The target is a winged helix-turn-helix transcriptional regulator from Eubacteriales.

Target sequence: MDAARATVKKAGENVFLSQMEYRLLLMFMRNQGKVFTREEILSIVWEDSSQFLHRNTLTVYIKRLRQKLEDNPNEPEILKTIRETGYYIDR

Starting nanobody, numbered sequentially along the chain: QVQLQESGGGLVQPGGSLRLSCAASGSISSFSSMGWYRQPPGKQREWVATIFRRGLLIYADSVKGRFAISRDNAKNTVYLQMNDLKPEDTAVYYCNALRNRVNSWGQGTQVTVSS

Structure prediction before any mutation:
């Protein structure tokens, strides 16, 4: 079995994460509060850091993860952005 | 600055249950999250479960369906109900609290699952 996937319980309902969403969440949970740069995230979660792993790809996965974790993905309280620096979980 | 104290660990047979408690020295409603990590013998510490301020619960795949995290704000305590325990759940379990990107840790409680 590969790395364990998280189960999210949101308002009493189970929410499934894709393999990539789970890997992203697990990275953040191993180091809660740490600000990860985009480059760090790409290196850790996508072992291949080639050009097919574009910055837009990370933005899409962050958005998907917020939709699953946040009450309001447009005003995140859990998975936050520091402009021009990176992302972190704190709240 | 917050002190965390775990309790409830012990020796249990496979298939058994334990409930861990983590008492905080201050109000737990001020934390972004509280949760549990564990360190199995000879391995690095791994994440187990987290409860966020607004009530979102998340679990590592290895424990989902068997473990349940909960809290009691009036008692400033977080719980981990562990059911259907397996030998691979043997570890020191640490309580964790996050506030302002700073983690606080308890000293740990030993859980041993063995015949």
């Amino acid at each position: 079995m590969d790395a364990a996937r998280a189960t999210v319980k949101k308002a009493g309902e189970n929410v499934f994460l894709s393999q990539m969403e789970y890997r992203l969440l697990l990275m953040f949970m191993r180091n809660q509060g740490k600000v990860f740069t985009r480059e760090e995230i790409l290196s850790i979660v996508w072992e291949d850091s080639s050009q097919f792993l574009h910055r837009n790809t990370l933005t899409v996965y962050i958005k998907r993860l917020r939709q699953k974790l946040e009450d309001n993905p447009n005003e995140p309280e859990i998975l936050k952005t520091i402009r021009e620096t990176g992302y972190y979980i704190d709240r | 600055q917050v002190q965390l104290q775990e309790s409830g660990g012990g020796l249990v047979q496979p298939g058994g249950s334990l409930r861990l408690s983590c008492a905080a020295s201050g109000s737990i409603s001020s934390f972004s999250s509280m949760g549990w990590y564990r360190q199995p013998p000879g391995k690095q510490r791994e994440w187990v479960a987290t409860i966020f301020r607004r009530g979102l619960l998340i679990y590592a795949d290895s424990v989902k369906g068997r473990f349940a995290i909960s809290r009691d704000n009036a008692k400033n305590t977080v719980y981990l109900q562990m059911n259907d325990l397996k030998p691979e759940d043997t570890a020191v379990y640490y309580c964790n609290a996050l506030r302002n990107r700073v983690n606080s840790w308890g000293q740990g409680t030993q859980v041993t699952v063995s015949s």

Every structure and effect described here is predicted, and none has been measured.

The first mutant changes Leu57 to Glu in the binder's CDR2, and the predicted effect is positive. Both residues pair with target Lys9 through a backbone hydrogen bond and rest against it. Glutamate may suit the nearby positive charge, though no salt bridge forms there. The pose also shifts, and binder Arg53 gains a salt bridge to target Glu77, so the cause is uncertain. This mutant becomes the template, the best design so far, on which further edits are made.

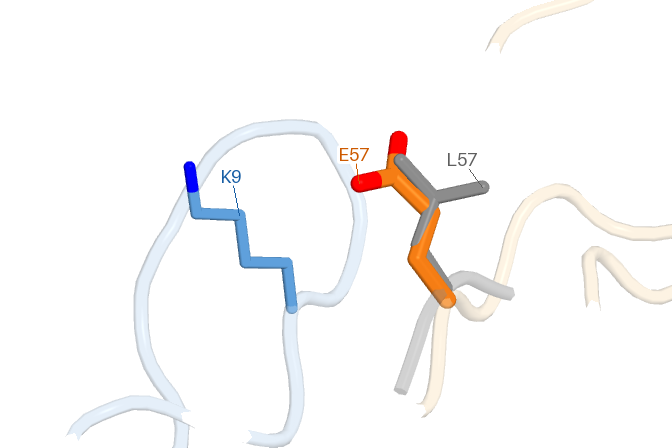
Leu57 to Glu beside target Lys9, with the old side chain gray, the new one orange and target residues blue. Throughout, dashed lines are the polar contacts of just the one model drawn; some don't hold up in repeat predictions, and the text doesn't count them.

Ile58 to Val and Tyr59 to Lys, both in CDR2, together give higher predicted affinity. The smaller valine keeps the hydrophobic contact with target Leu25 and Met29. Lysine preserves the backbone pairing with target Thr7 and adds a hydrogen bond to the backbone of Ala6. Neither edit can be credited alone, and both enter the template.

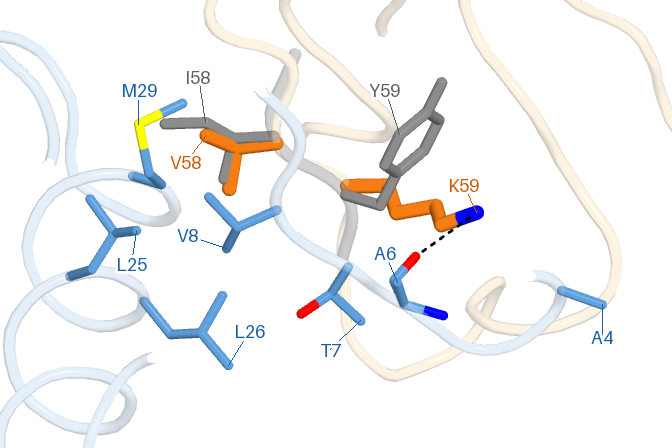
Ile58 to Val and Tyr59 to Lys near target Ala6, Thr7, Leu25 and Met29.

Changing Gly55 to Lys in CDR2 has a strongly negative predicted effect. Glycine only grazes target residues Lys9 to Ala11, whereas lysine makes a backbone hydrogen bond with Ala11. Elsewhere, however, binder Leu98 and Asn103 lose contact with target Arg91, and binder Arg53 approaches its like charge. These changes may outweigh the new bond, and glycine stays.

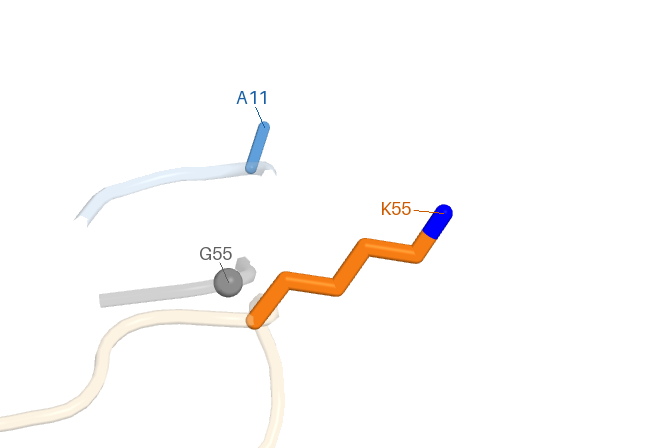
Gly55 to Lys beside target Ala11.

The next mutant combines Arg54 to Asn with Val58 to Asn in CDR2, and predicted affinity is much lower. In the template, Arg54 forms salt bridges with target Asp71 and Glu77, while Val58 covers target Leu25 and Met29. The mutant cannot be placed reliably on the target, and either loss could be responsible. The pair is dropped.

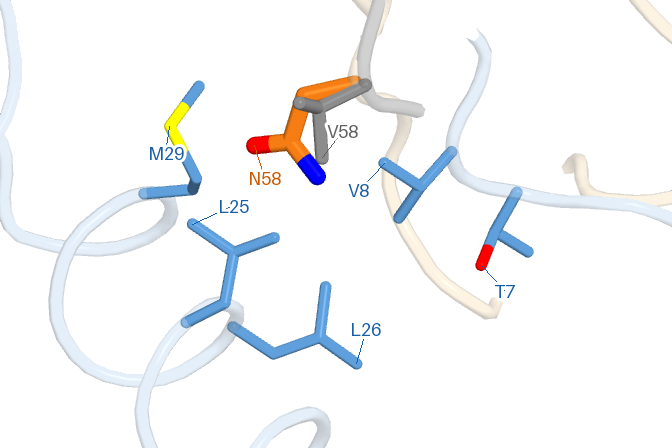
Val58 to Asn, laid onto the template's pose, near target Val8, Leu25 and Met29.

With Leu56 to Ser in CDR2, predicted affinity is far lower. Leucine lies against target Leu69 and Ile78, and a short polar serine probably cannot cover these nonpolar side chains. No dependable binding pose emerges, so the template keeps leucine.

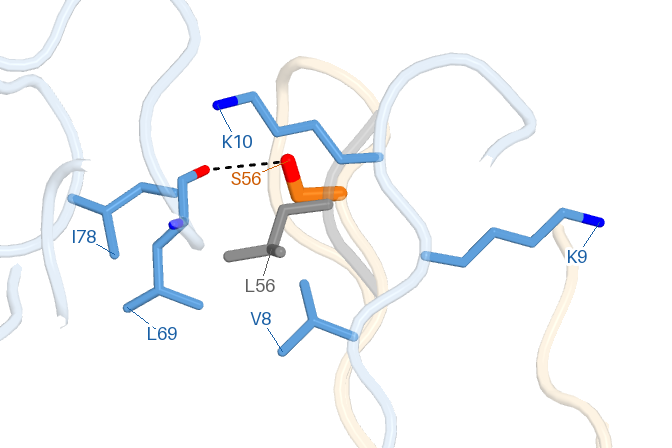
Leu56 to Ser near target Leu69 and Ile78.

Arg54 to Asn on its own has a positive predicted effect. The salt bridges to target Asp71 and Glu77 give way to hydrogen bonds with Asp71 and the backbone of Leu69. A compact amide may fit here better than a long, flexible cation, even beside acidic residues. Asn54 joins the template, and the result points to Val58 to Asn as the damaging half of the earlier pair.

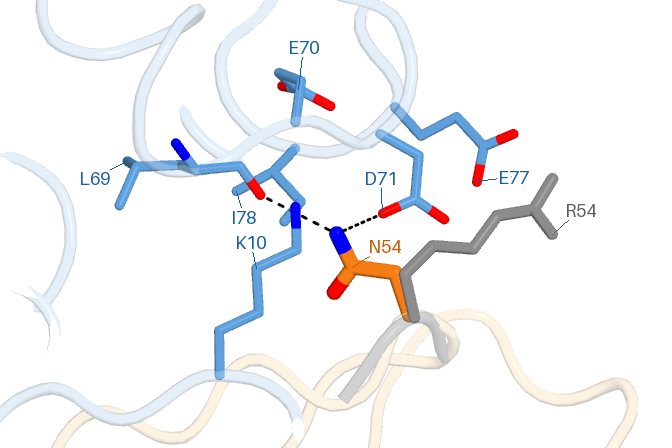
Arg54 to Asn among target Leu69, Asp71 and Glu77.

Phe52 to Asp and Leu56 to Asp, made together in CDR2, leave predicted affinity much lower. Phenylalanine contacts target Met29, Ile78 and Ile89, next to the leucine's site on Leu69 and Ile78. Burying carboxylates on this hydrophobic surface is likely to be costly, and the mutant finds no convincing pose. Neither edit is kept.

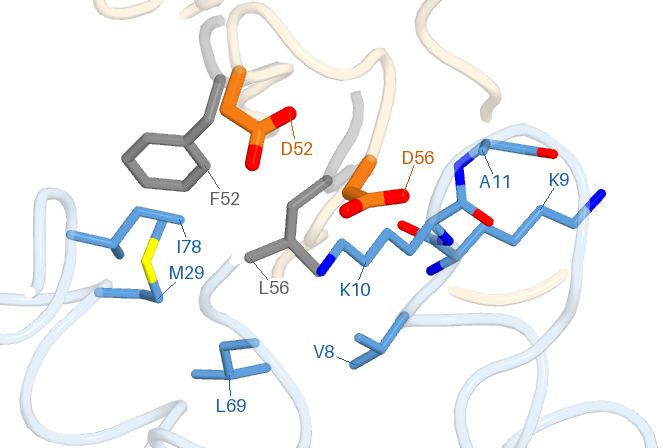
Phe52 to Asp and Leu56 to Asp, laid onto the template's pose, near target Met29, Leu69 and Ile78.

For Leu56 to Pro with Lys59 to Arg, the predicted effect is strongly negative. Proline still touches target Ile78 but loses Leu69, while arginine keeps the pairing with target Thr7 and bonds to the backbones of Ala4 and Ala6. The pose shifts, and the bond from binder Gly55 to target Ala11 disappears. Proline's rigid ring may distort the loop, although the edits are not tested separately. Both are discarded.

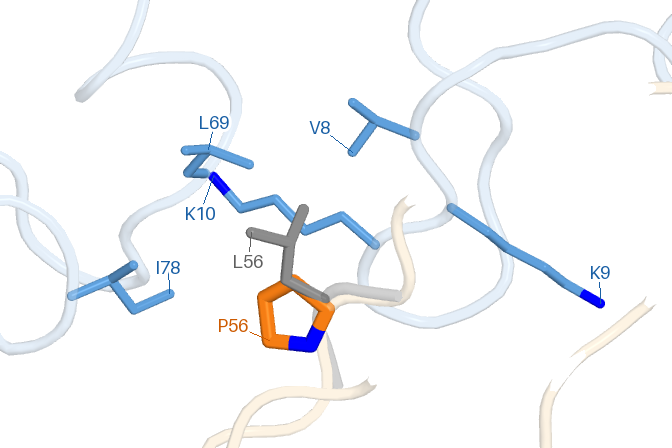
Leu56 to Pro near target Leu69 and Ile78.

Predicted affinity is much lower when Thr50 to Ser accompanies Asn54 to Arg in CDR2. Serine hardly reaches target Met29, on which threonine rests, and arginine restores the salt bridges to target Asp71 and Glu77. In the shifted pose, binder Arg53 loses its own bridge to Glu77. Undoing the earlier gain at position 54 probably explains part of the drop, but serine's share is unknown. The template stands.

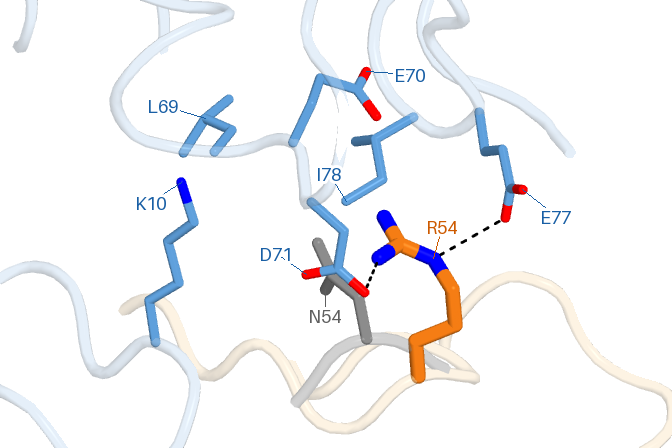
Asn54 to Arg among target Leu69, Asp71 and Glu77.

Reverting Glu57 to Leu leaves predicted affinity about the same. Either residue lies against target Lys9 and pairs with its backbone. In this template the main chain seems to matter more than the charge, which cautions against reading the first mutant as simple electrostatic attraction. Glu57 remains.

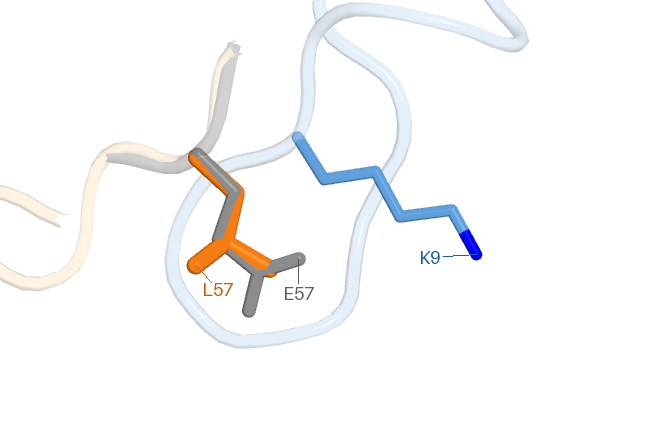
Glu57 to Leu beside target Lys9.

Phe52 to Leu has a large negative predicted effect. Leucine keeps target Met29 and Ile78 but no longer reaches Ile89, and hydrogen bonds from binder Tyr37 to target Gln32 and from binder Asn54 to target Asp71 are lost. The smaller side chain may fill the site poorly, and phenylalanine is retained.

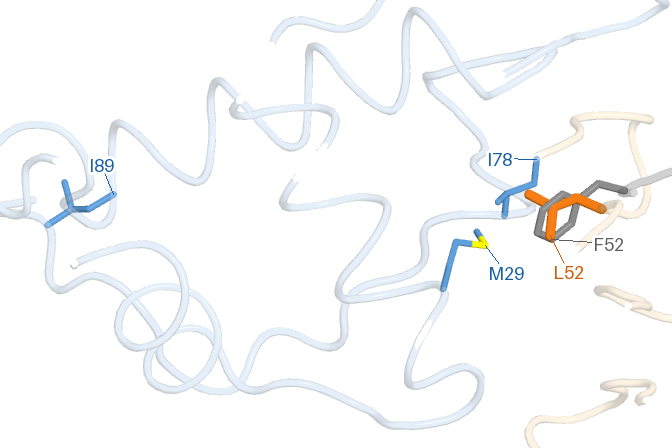
Phe52 to Leu against target Met29, Ile78 and Ile89.

After Val58 to Gln, predicted affinity is far lower. A polar amide replaces the hydrocarbon that meets target Leu25 and Met29, and no reliable complex is modelled. As with asparagine, polarity seems ill suited to this patch. Valine stays.

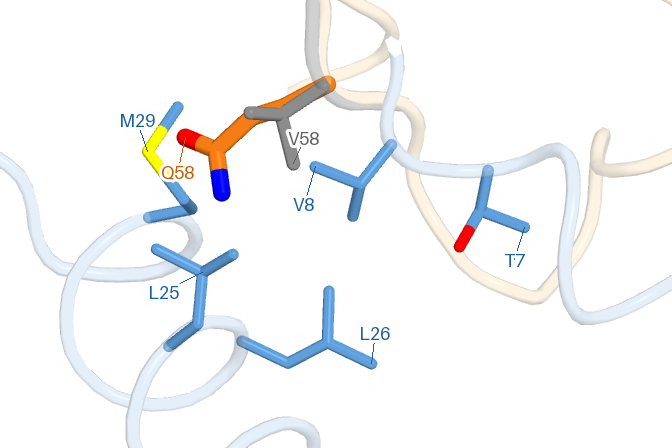
Val58 to Gln, laid onto the template's pose, near target Leu25 and Met29.

The predicted effect of Phe52 to Met is strongly negative. Methionine reaches the same target residues, Met29, Ile78 and Ile89, so the local contacts do not explain the drop. As with leucine, binder Tyr37 loses its bond to target Gln32, suggesting that the flat, rigid ring helps seat the wider interface. The edit is rejected.

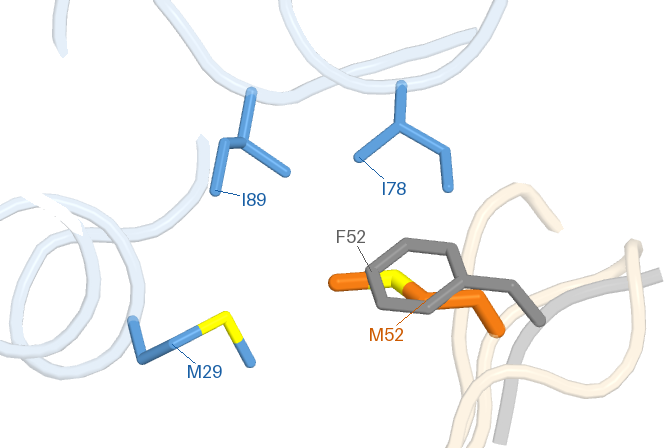
Phe52 to Met against target Met29, Ile78 and Ile89.

Val58 to His gives much lower predicted affinity. Histidine is bulkier and more polar than the valine resting on target Leu25 and Met29, and the mutant has no trustworthy pose. Of the residues tried here, only aliphatic ones appear to fit, and the template is unchanged.

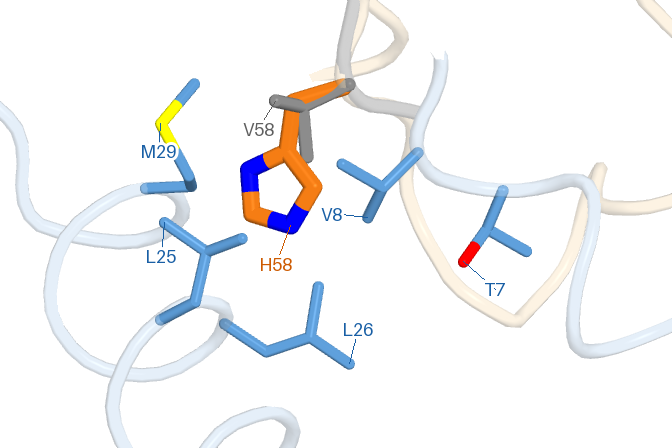
Val58 to His, laid onto the template's pose, near target Leu25 and Met29.

With Phe52 to Pro, the predicted effect is large and negative. Proline probably cannot span target Met29, Ile78 and Ile89 as phenylalanine does, and it also constrains the backbone. The pose is too uncertain to separate these explanations. Phe52 stays.

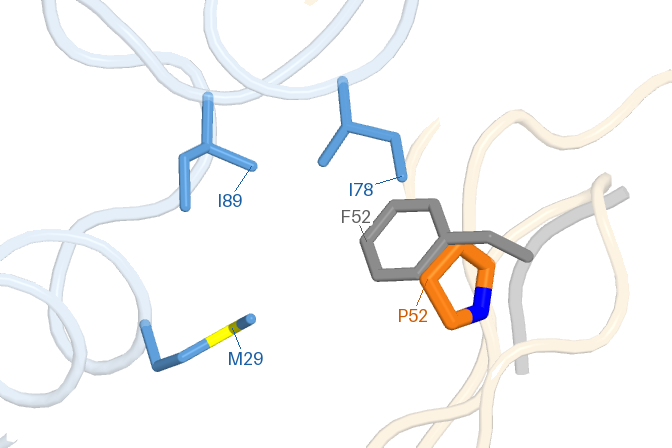
Phe52 to Pro near target Met29, Ile78 and Ile89.

In CDR3, Asn103 to Asp yields higher predicted affinity. Asparagine already lies against target Arg91, and aspartate keeps that contact while adding a salt bridge. Because the two are nearly identical in shape, the added charge is the likely cause. Asp103 is carried into the template.

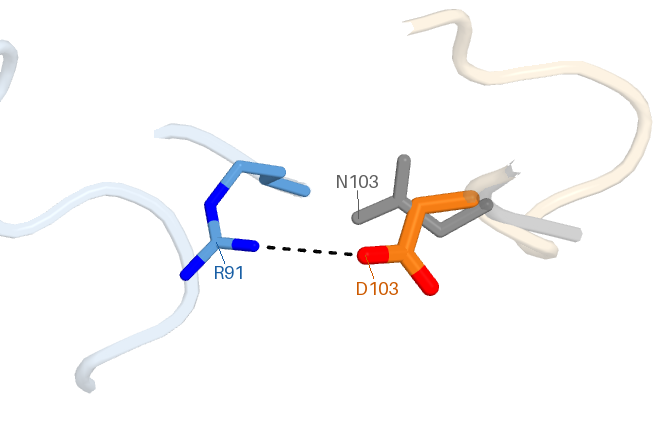
Asn103 to Asp beside target Arg91.

Gly55 to Trp makes predicted affinity much lower. Tryptophan retains the backbone bond to target Ala11 and adds contacts with Lys10, Glu70 and Asp71, but neighbouring binder Asn54 loses its hold on target Leu69 and Asp71. Together with the lysine result, this suggests that a large side chain here disturbs more than it adds. Glycine is kept.

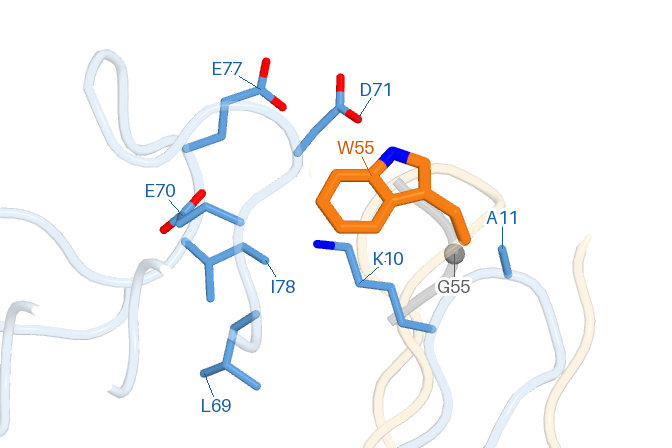
Gly55 to Trp among target Lys10, Ala11, Glu70 and Asp71.

For Val102 to Gln in CDR3, the predicted effect is roughly neutral. Neither residue makes lasting contact with the target, which probably explains the tolerance. The template keeps valine.

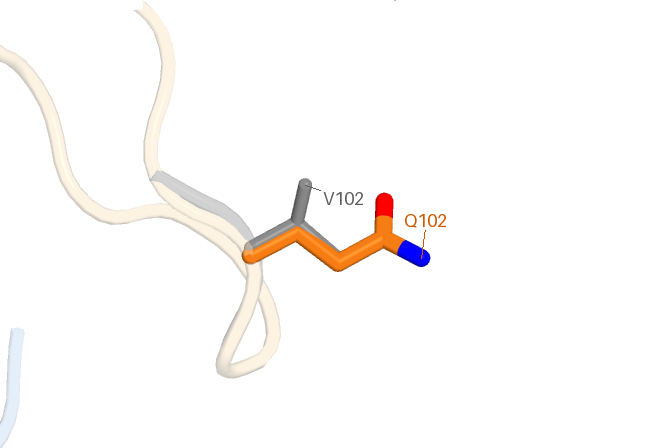
Val102 to Gln, with no target residue near enough to be drawn.

Combining Asn54 to Lys in CDR2 with Arg101 to Trp in CDR3 gives far lower predicted affinity. The edits remove the asparagine that bonds to the backbone of target Leu69 and the arginine that forms a salt bridge with target Asp90. Any relief of repulsion between that arginine and target Lys80 seems not to compensate. With no reliable pose, the loss cannot be assigned to either edit, and neither is adopted.

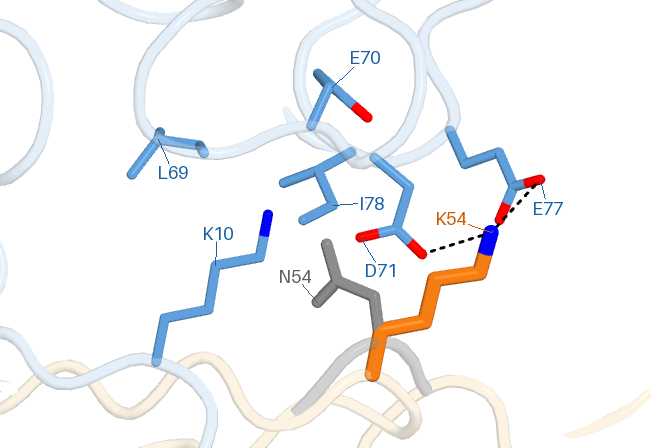
Asn54 to Lys near target Leu69, Asp71 and Glu77.

The best design carries Arg54 to Asn, Leu57 to Glu, Ile58 to Val, Tyr59 to Lys and Asn103 to Asp. Its predicted affinity is much higher than that of the starting nanobody, and its interface is modelled with confidence.

Final sequence: QVQLQESGGGLVQPGGSLRLSCAASGSISSFSSMGWYRQPPGKQREWVATIFRNGLEVKADSVKGRFAISRDNAKNTVYLQMNDLKPEDTAVYYCNALRNRVDSWGQGTQVTVSS

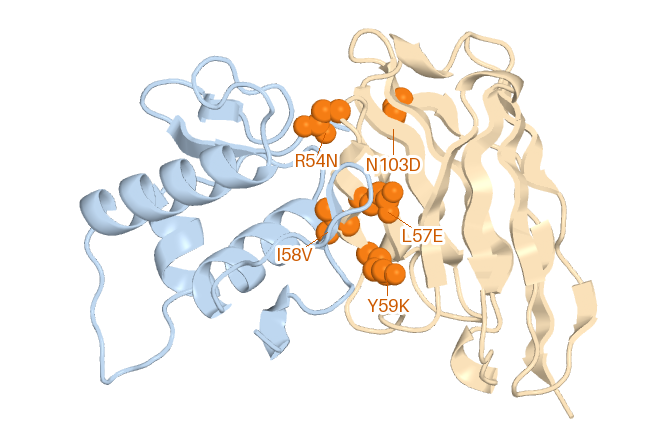
The final complex, with the target pale blue, the binder pale orange and side chains that differ from the start as orange spheres.

Against this target, the predictions favor a hydrophobic core in the binder's CDR2: aromatic Phe52 on target Met29, Ile78 and Ile89, Leu56 on target Leu69 and Ile78, and a compact aliphatic residue at 58 on target Val8, Leu25 and Met29. Framework Trp47, which is never edited, extends this patch. Alongside it, binder positions 55, 57 and 59 pair with the backbones of target Ala11, Lys9 and Thr7, with glycine preferred at 55 and either glutamate or leucine accepted at 57.

At the polar edges, the predictions favor a short amide at binder position 54 and an acid at 103 facing target Arg91, with binder Arg101 still paired to target Asp90. They disfavor polar or charged residues in the core, even nonpolar substitutes for Phe52, proline at 52 and probably at 56, and bulk at 55.